Student: The target is a cytochrome c from a Deltaproteobacteria bacterium: MRFTLFAFTLAFTAACGEKDTGTDSGGGDSGASEVDAILALTGDATAGGTTFANVCAACHGADGASGYAANLVEEIPSKDDAFIVDIIINGDGGGMPAQDLSDQEVADVLAYVRATFGG

The starting design is a 90-residue minibinder: QPEFYKKIVEINGKKYRLEIERTDEGEYFFYLFPENPKKGIPPKDLALINPNSPFYKRHKEIQKKIQKSPSDDFEDMAEKILEELKKYFQ

Here is the predicted structure of the unmutated complex.
């Protein structure tokens, strides 16, 4: 008979890698840590193009420029990836609302807009 | 490499810019924009912007139809889309 009673201990140590300390005041905006998580993903520009067509093009135009929203041909080259990701997931506090996309979908859209609009 | 098509169309005496996109994954989307969109002013009749609009549901229905029976000729596809749009704008 084996005494493997402490198998829980490994599951316990694996349960919580999310512990950030001192987040009591900044806990309302977790977008910065999500931005870093998204930036660590490898985006698929092909899938991002389909997501862009489905989600983004209604506002920005299929070409990124001819819609009522900001001209992405003009805007994307001067913005860093963290800024673009932050705008997608959190909105800009004005005319662009936060988008309800998974982290991988955001990474894919980032790859698409970079391949398409530069920077 | 997405492919794009644009055409000015008229529905009930009003002009729009109909756009069709085929994505690299082979999915077809169409958009109906104002002929002359105003930067910063959301068009009220764009189906993809307002998911609670009856117009949104009609747009998605037409999009499904073109995906089931796509045409290699965007002009033919635009004519079919316009035909379907006119049924709903009566």
């Amino acid at each position: 008979m084996r005494f493997t009673l402490f198998a829980f201990t490994l599951a316990f140590t694996a349960a919580c890698g999310e512990k950030d300390t001192g987040t009591d005041s900044g806990g309302g905006d977790s977008g910065a840590s999500e931005v870093d998580a998204i930036l660590a993903l490898t985006g698929d520009a092909t899938a991002g193009g389909t997501t862009f067509a489905n989600v983004c093009a209604a506002c920005h135009g299929a070409d990124g420029a001819s819609g009522y929203a900001a001209n992405l041909v003009e805007e994307i080259p001067s913005k860093d990836d963290a800024f673009i990701v932050d705008i997608i997931i959190n909105g800009d506090g004005g005319g662009m609302p936060a988008q309800d996309l998974s982290d991988q979908e955001v990474a894919d859209v980032l790859a698409y807009v970079r391949a398409t609009f530069g920077g | 490499q997405p492919e794009f098509y644009k055409k000015i169309v008229e529905i009930n005496g009003k002009k729009y810019r109909l756009e069709i996109e085929r994505t690299d994954e082979g999915e077809y989307f169409f958009y109906l924009f104002p002929e002359n969109p105003k930067k910063g002013i959301p068009p009220k009749d764009l189906a993809l912007i307002n998911p609670n609009s009856p117009f949104y549901k009609r747009h998605k229905e037409i999009q499904k139809k073109i995906q089931k029976s796509p045409s290699d000729d965007f002009e033919d596809m635009a004519e079919k889309i316009l035909e379907e749009l006119k049924k709903y704008f009566q």

Where do they meet?

Tutor: The binder's sheet covers a small-residue patch of the target, with binder F29, Y31 and F33 lying over target A53, A57, A58 and A62. A binder loop containing K39 meets the target loop around Y68, and binder K6 forms a salt bridge with target D63. All structures and outcomes here are model predictions, untested by experiment. Each step makes swaps in the parent sequence, the best design so far.

Student: What happens with E25K and L48S?

Tutor: The model finds this variant much less likely to bind. Both are loop residues: E25 touches target T46 and hydrogen-bonds to T50, while L48 rests on target A58. Lysine reverses the charge and serine removes nonpolar bulk. Either could matter, but the variant has no reliable placement to inspect.

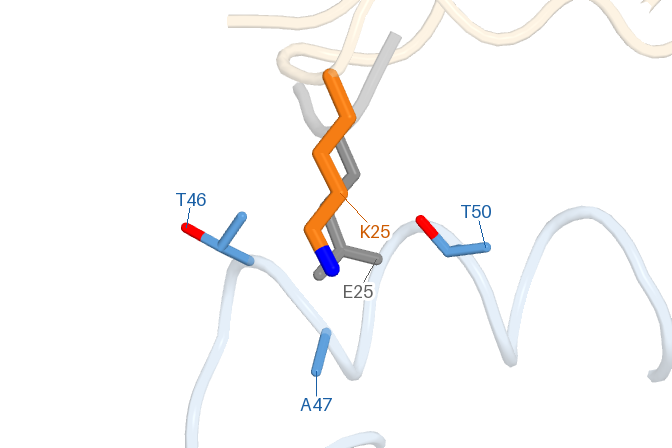
E25K overlaid on the parent pose, with the old side chain gray, the new one orange and target T46, A47 and T50 blue. In every panel, a dashed line is a polar contact in that particular model; the description keeps to bonds found in a majority of the models.

Student: And P2A with F29M?

Tutor: Predicted binding becomes far less likely. In the parent sequence, P2 meets target Y112, and F29 on strand 3 covers target T50, A53 and N54. No dependable complex emerges. Flexible methionine may be a poor substitute for a flat ring, though losing proline could also contribute.

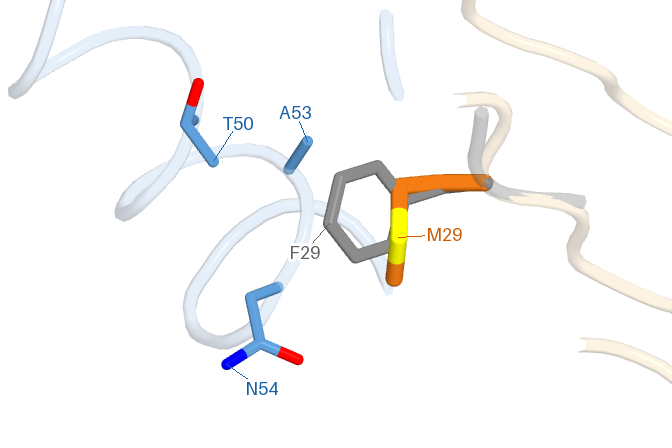
F29M overlaid on the parent pose near target T50, A53 and N54.

Student: What about F33Y and K39F?

Tutor: That design is much less likely to bind, and the model cannot place it with confidence. F33 lies on target A58 and G61. K39 leans on target Y68 and hydrogen-bonds to the backbone of A65, G67 and A69. Phenylalanine cannot donate those bonds, a plausible cause, but the added hydroxyl at 33 may share the blame.

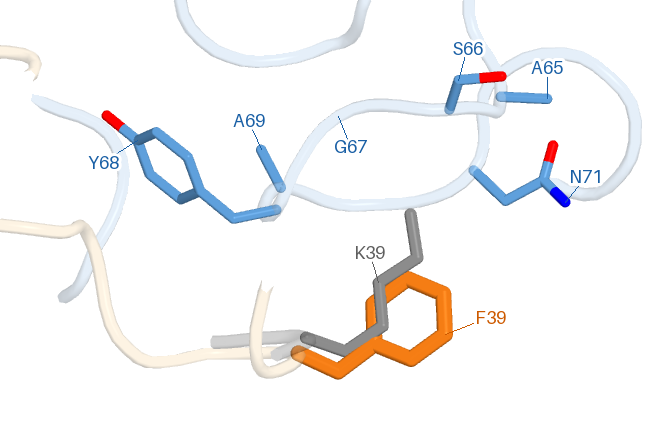
K39F beside the target loop from A65 to A69.

Student: Does K64E alone change anything?

Tutor: It is less likely to bind, by the model. K64 sits in helix 1 without lasting contact with the target, and the variant's placement is uncertain, so contacts do not explain the cost of this charge reversal.

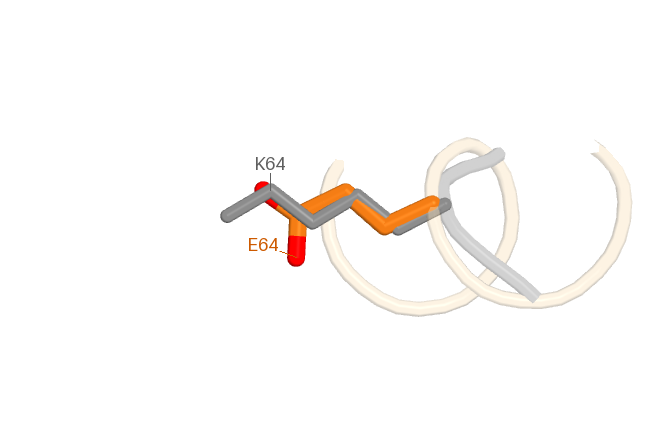
K64E overlaid on the parent pose, with no target residue near enough to draw.

Student: How do F4L and Y31E fare?

Tutor: The modelled chance of binding drops sharply. F4 on strand 1 touches target A62. Y31 on strand 3 covers target A53, A57, A58 and A62 and hydrogen-bonds to the A53 backbone. The new complex is unresolved, but burying glutamate among alanines would probably be costly, whatever the smaller leucine does.

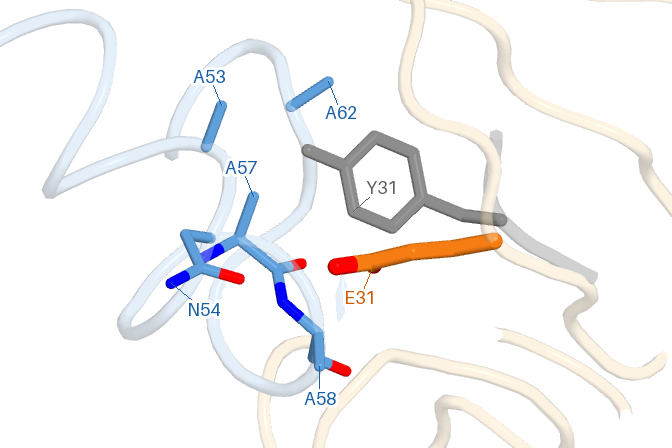
Y31E overlaid on the parent pose among target A53, A57, A58 and A62.

Student: And E27M with Y31K?

Tutor: Binding is again far less likely in the prediction, with no trustworthy arrangement. E27 on strand 3 normally rests against target T50. Lysine at 31 would bring charge to the alanine patch, which may suit it poorly, although this step cannot separate the swaps.

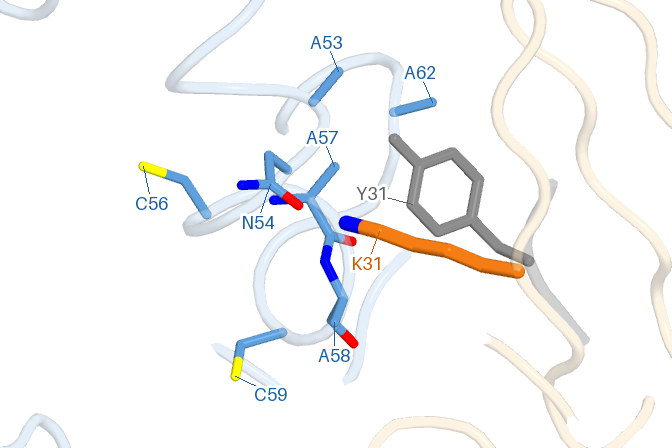
Y31K overlaid on the parent pose near target A53, A57, A58 and A62.

Student: What do D24H and P37K do?

Tutor: They leave the design much less likely to bind, according to the model. These loop residues only graze the target, D24 at T46 and P37 at S66, and the variant finds no clear position. Such light contacts explain little; perhaps proline helps shape its loop.

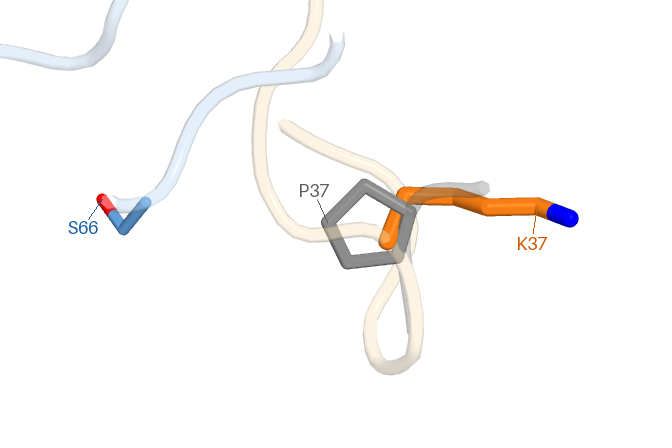
P37K overlaid on the parent pose beside target S66.

Student: What about D24E with F30W?

Tutor: This design is more likely to bind, by the model, and becomes the parent sequence. Where aspartate only brushes target T46, glutamate lies against it and forms a hydrogen bond, presumably through its extra reach. Position 30 on strand 3 has no persistent target contact with either ring. The binder also shifts, and Y31 stops packing against target A53, so tryptophan could be acting indirectly.

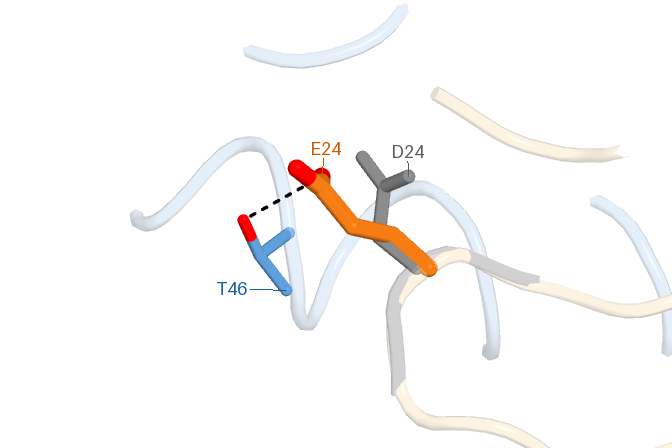
D24E beside target T46.

Student: How does it respond to E21L and I41V?

Tutor: The predicted likelihood of binding rises, and both swaps are carried forward. On strand 2, E21 hardly reaches the target, whereas leucine settles against target F52, A53 and A62. A nonpolar side chain seems a better match there, though the swap is not isolated. Loop position 41 skims target Y68 before and after. Elsewhere, binder E19 gains a hydrogen bond to the target A62 backbone and binder F4 meets target D63, while binder R17 and T23 lose their bonds to target S66 and T50.

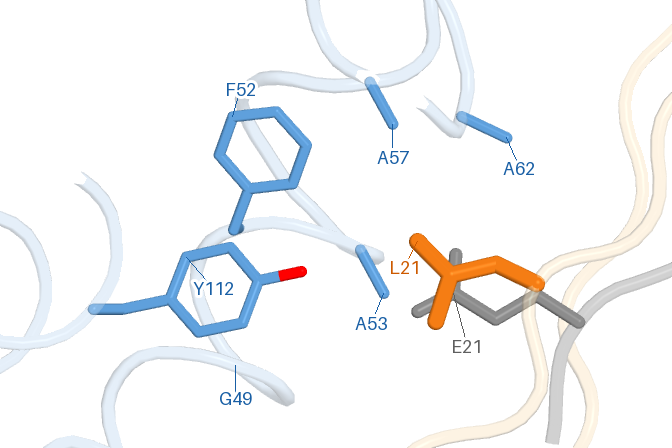
E21L among target F52, A53 and A62.

Student: And R58K?

Tutor: The model rates it more likely to bind, so it joins the parent sequence. Neither side chain at this helix 1 position holds a target contact. Binder P37 now touches target G67, but that hardly explains the gain.

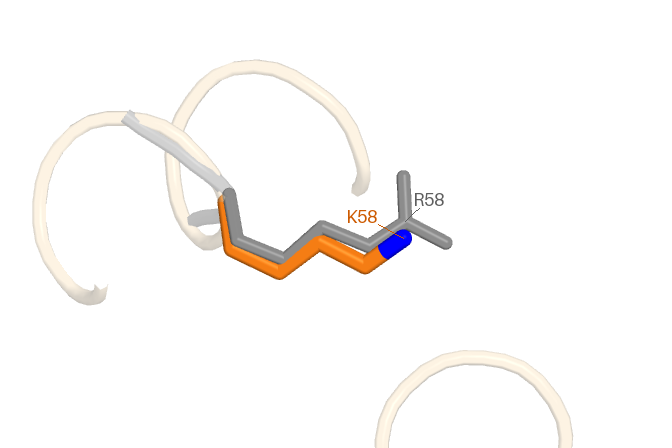
R58K, with no target residue close enough to show.

Student: What comes of F4E and E24K?

Tutor: The pair makes binding less likely in the model. F4 rests on target A62 and D63; glutamate keeps only D63, putting negative charges together. Lysine at 24 gives up the hydrogen bond to target T46. Either may hurt, and new bonds from binder Q1 to target A115 and T116 apparently do not compensate.

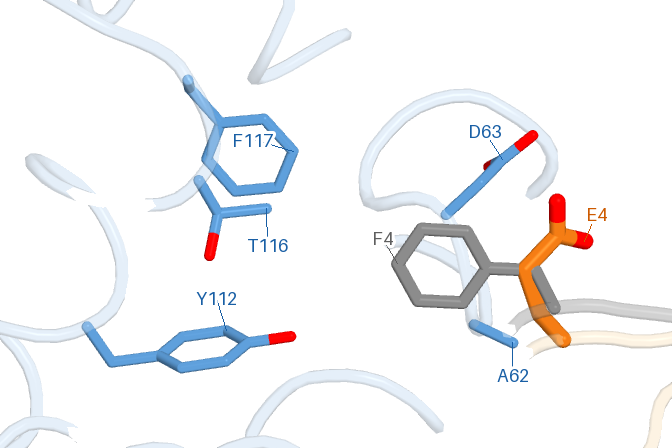
F4E near target A62, D63 and Y112.

Student: What about Y31A with K39N?

Tutor: The design is predicted to be far less likely to bind, and its placement is unreliable. Alanine lacks the ring that covers target A57, A58 and A62 and the hydroxyl for the A53 backbone. Asparagine is probably too short to reproduce lysine's bonds to the target loop. Their separate costs are unknown.

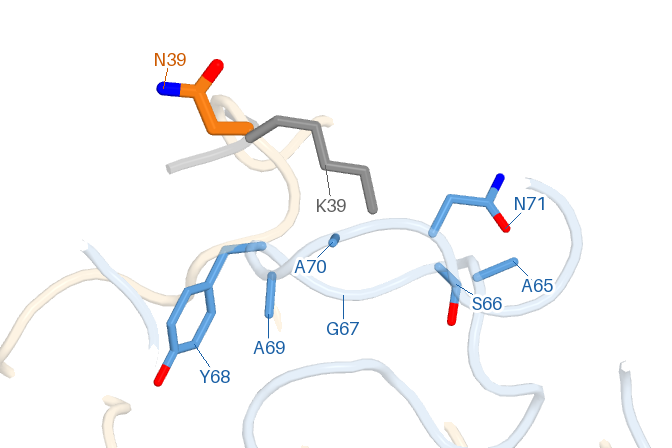
K39N overlaid on the parent pose near target A65, G67, Y68 and A69.

Student: And V41Y?

Tutor: It is about as likely to bind, by the model, so the parent sequence keeps valine. Tyrosine also only skims target Y68, suggesting little use for extra bulk here. Binder Y31 regains its packing against target A53 without evident benefit.

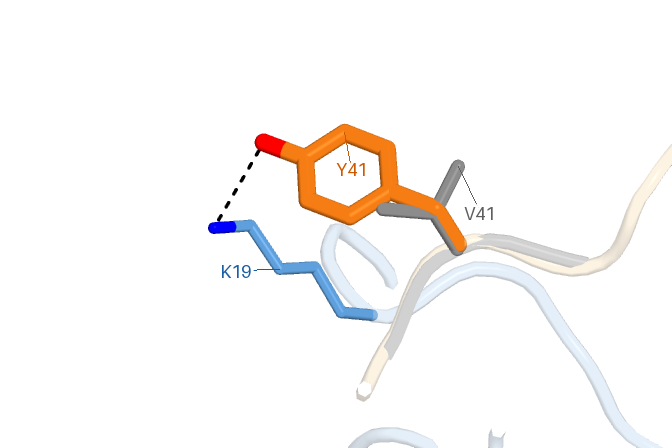
V41Y near target K19, with the old binder overlaid on the new pose.

Student: What does Y31R do alone?

Tutor: Modelled binding becomes much less likely. Arginine touches target A58 and bonds to its backbone, but loses tyrosine's contacts with target A57 and A62 and the bond to A53. Binder L48 also leaves target A58. This step isolates position 31 and, in line with the glutamate, lysine and alanine variants, suggests that the patch prefers a broad, uncharged ring.

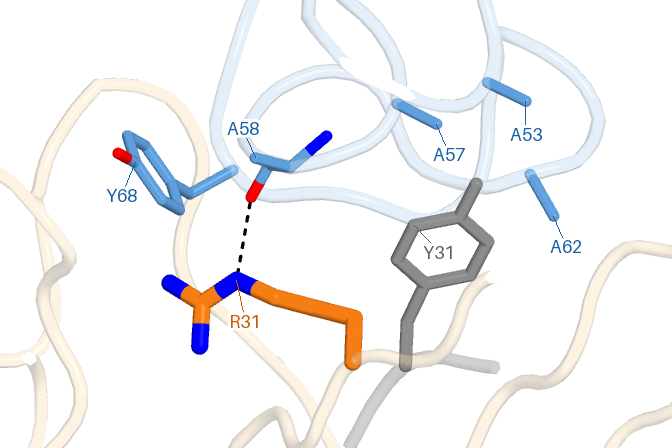
Y31R among target A53, A57, A58 and A62.

Student: How about G40W?

Tutor: The model judges it less likely to bind. The backbone hydrogen bond from this loop position to target Y68 survives, and tryptophan adds contacts with target A69, A70, G95 and M96, while binder P37 loses target G67. The loop may need a shape that glycine adopts more easily. More contact does not guarantee a better design.

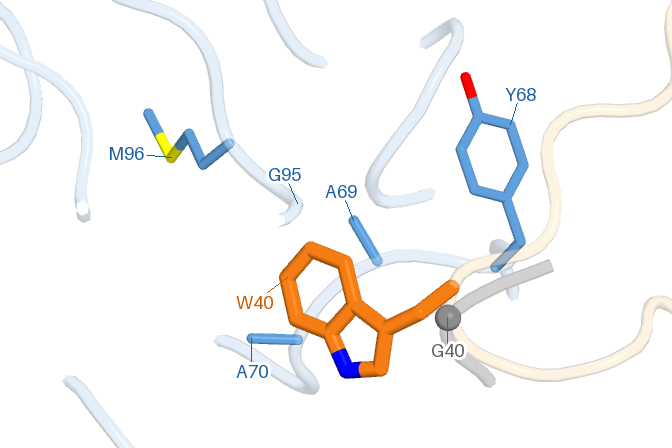
G40W near target Y68, A69, A70, G95 and M96.

Student: And P37M?

Tutor: The predicted chance of binding is essentially unchanged, and proline stays. Methionine lies against target G67 and Y68 just as proline does. Proline's rigidity therefore looks dispensable here, which weakens the loop-shape explanation for the step containing P37K.

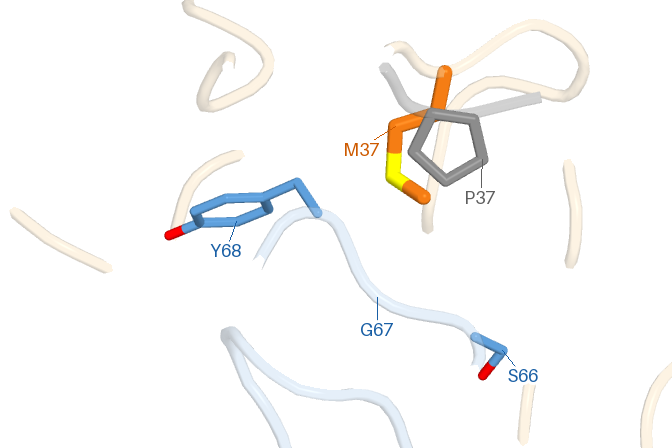
P37M beside target S66, G67 and Y68.

Student: What happens with K39E and P42D?

Tutor: By the model, this variant is far less likely to bind. K39's backbone bonds and the packing of both residues against target Y68 vanish, with no lasting replacements. Binder G40 and P43 also let go of Y68, although binder P34 reaches it and binder K38 takes over bonds to target A65 and G67. Acidic side chains probably suit neither backbone carbonyls nor an aromatic face.

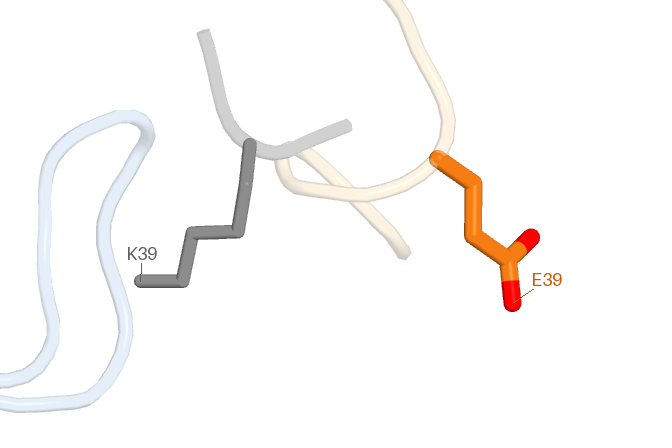
K39E with the old binder overlaid on the new pose and no target residue near enough to draw.

Student: And E19R with E24K?

Tutor: Binding is computed to be much less likely, with no convincing complex. E19 on strand 2 hydrogen-bonds to target S66 and the A62 backbone, and E24 to target T46. Arginine and lysine cannot accept hydrogen bonds as glutamate does, so either reversal could contribute.

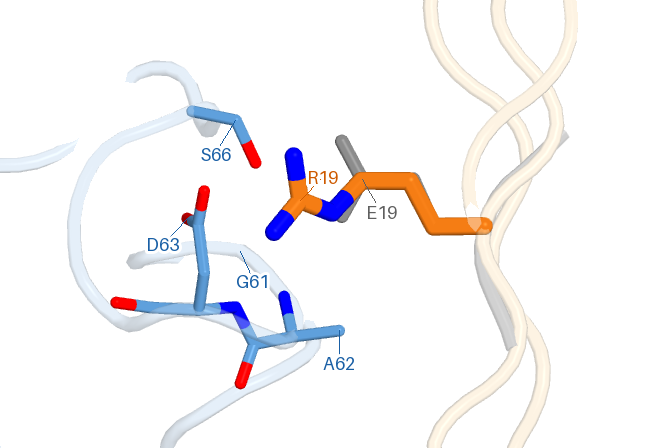
E19R overlaid on the parent pose near target G61, A62, D63 and S66.

Student: Which design comes out best?

Tutor: The one carrying E21L, D24E, F30W, I41V and R58K. The model is confident of its interface and finds it far more likely to bind than the start. Its sequence is: QPEFYKKIVEINGKKYRLEILRTEEGEYFWYLFPENPKKGVPPKDLALINPNSPFYKKHKEIQKKIQKSPSDDFEDMAEKILEELKKYFQ

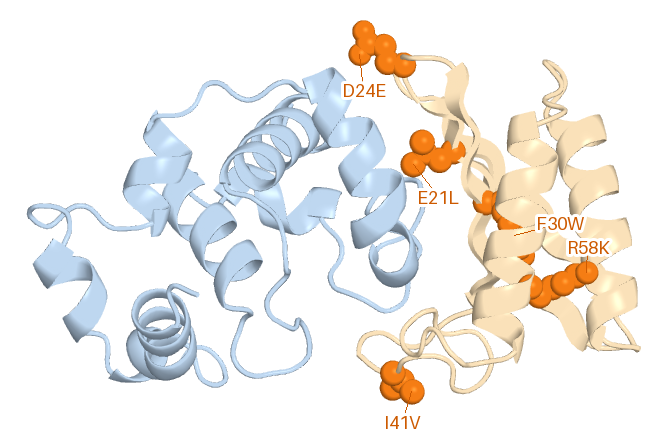
The whole final complex, with the target pale blue, the binder pale orange and side chains that differ from the start as orange spheres.

Student: What does this target want from a binder?

Tutor: The predictions favor nonpolar cover for the target's alanine patch: tyrosine at binder position 31, which also bonds to backbone, surrounded by L21, F4, F29, F33 and L48. At the target's Y68 loop, they favor binder K39 as a long hydrogen-bond donor, glycine at 40, and P42 and P43 against the tyrosine. Around the edge, binder E19 and E24 supply hydrogen bonds, and K6 pairs with target D63.

They argue against charge at 31, bulk at 40, an acid beside target D63 or at 39 and 42, and positive charge at 19 and 24. Away from the interface, they prefer lysine at binder 58 and 64 for unclear reasons, while near it 37 tolerates methionine and 41 tyrosine. Of the interface preferences, those at 31 and 40 rest on single swaps; the others are inferred from paired swaps or contacts alone.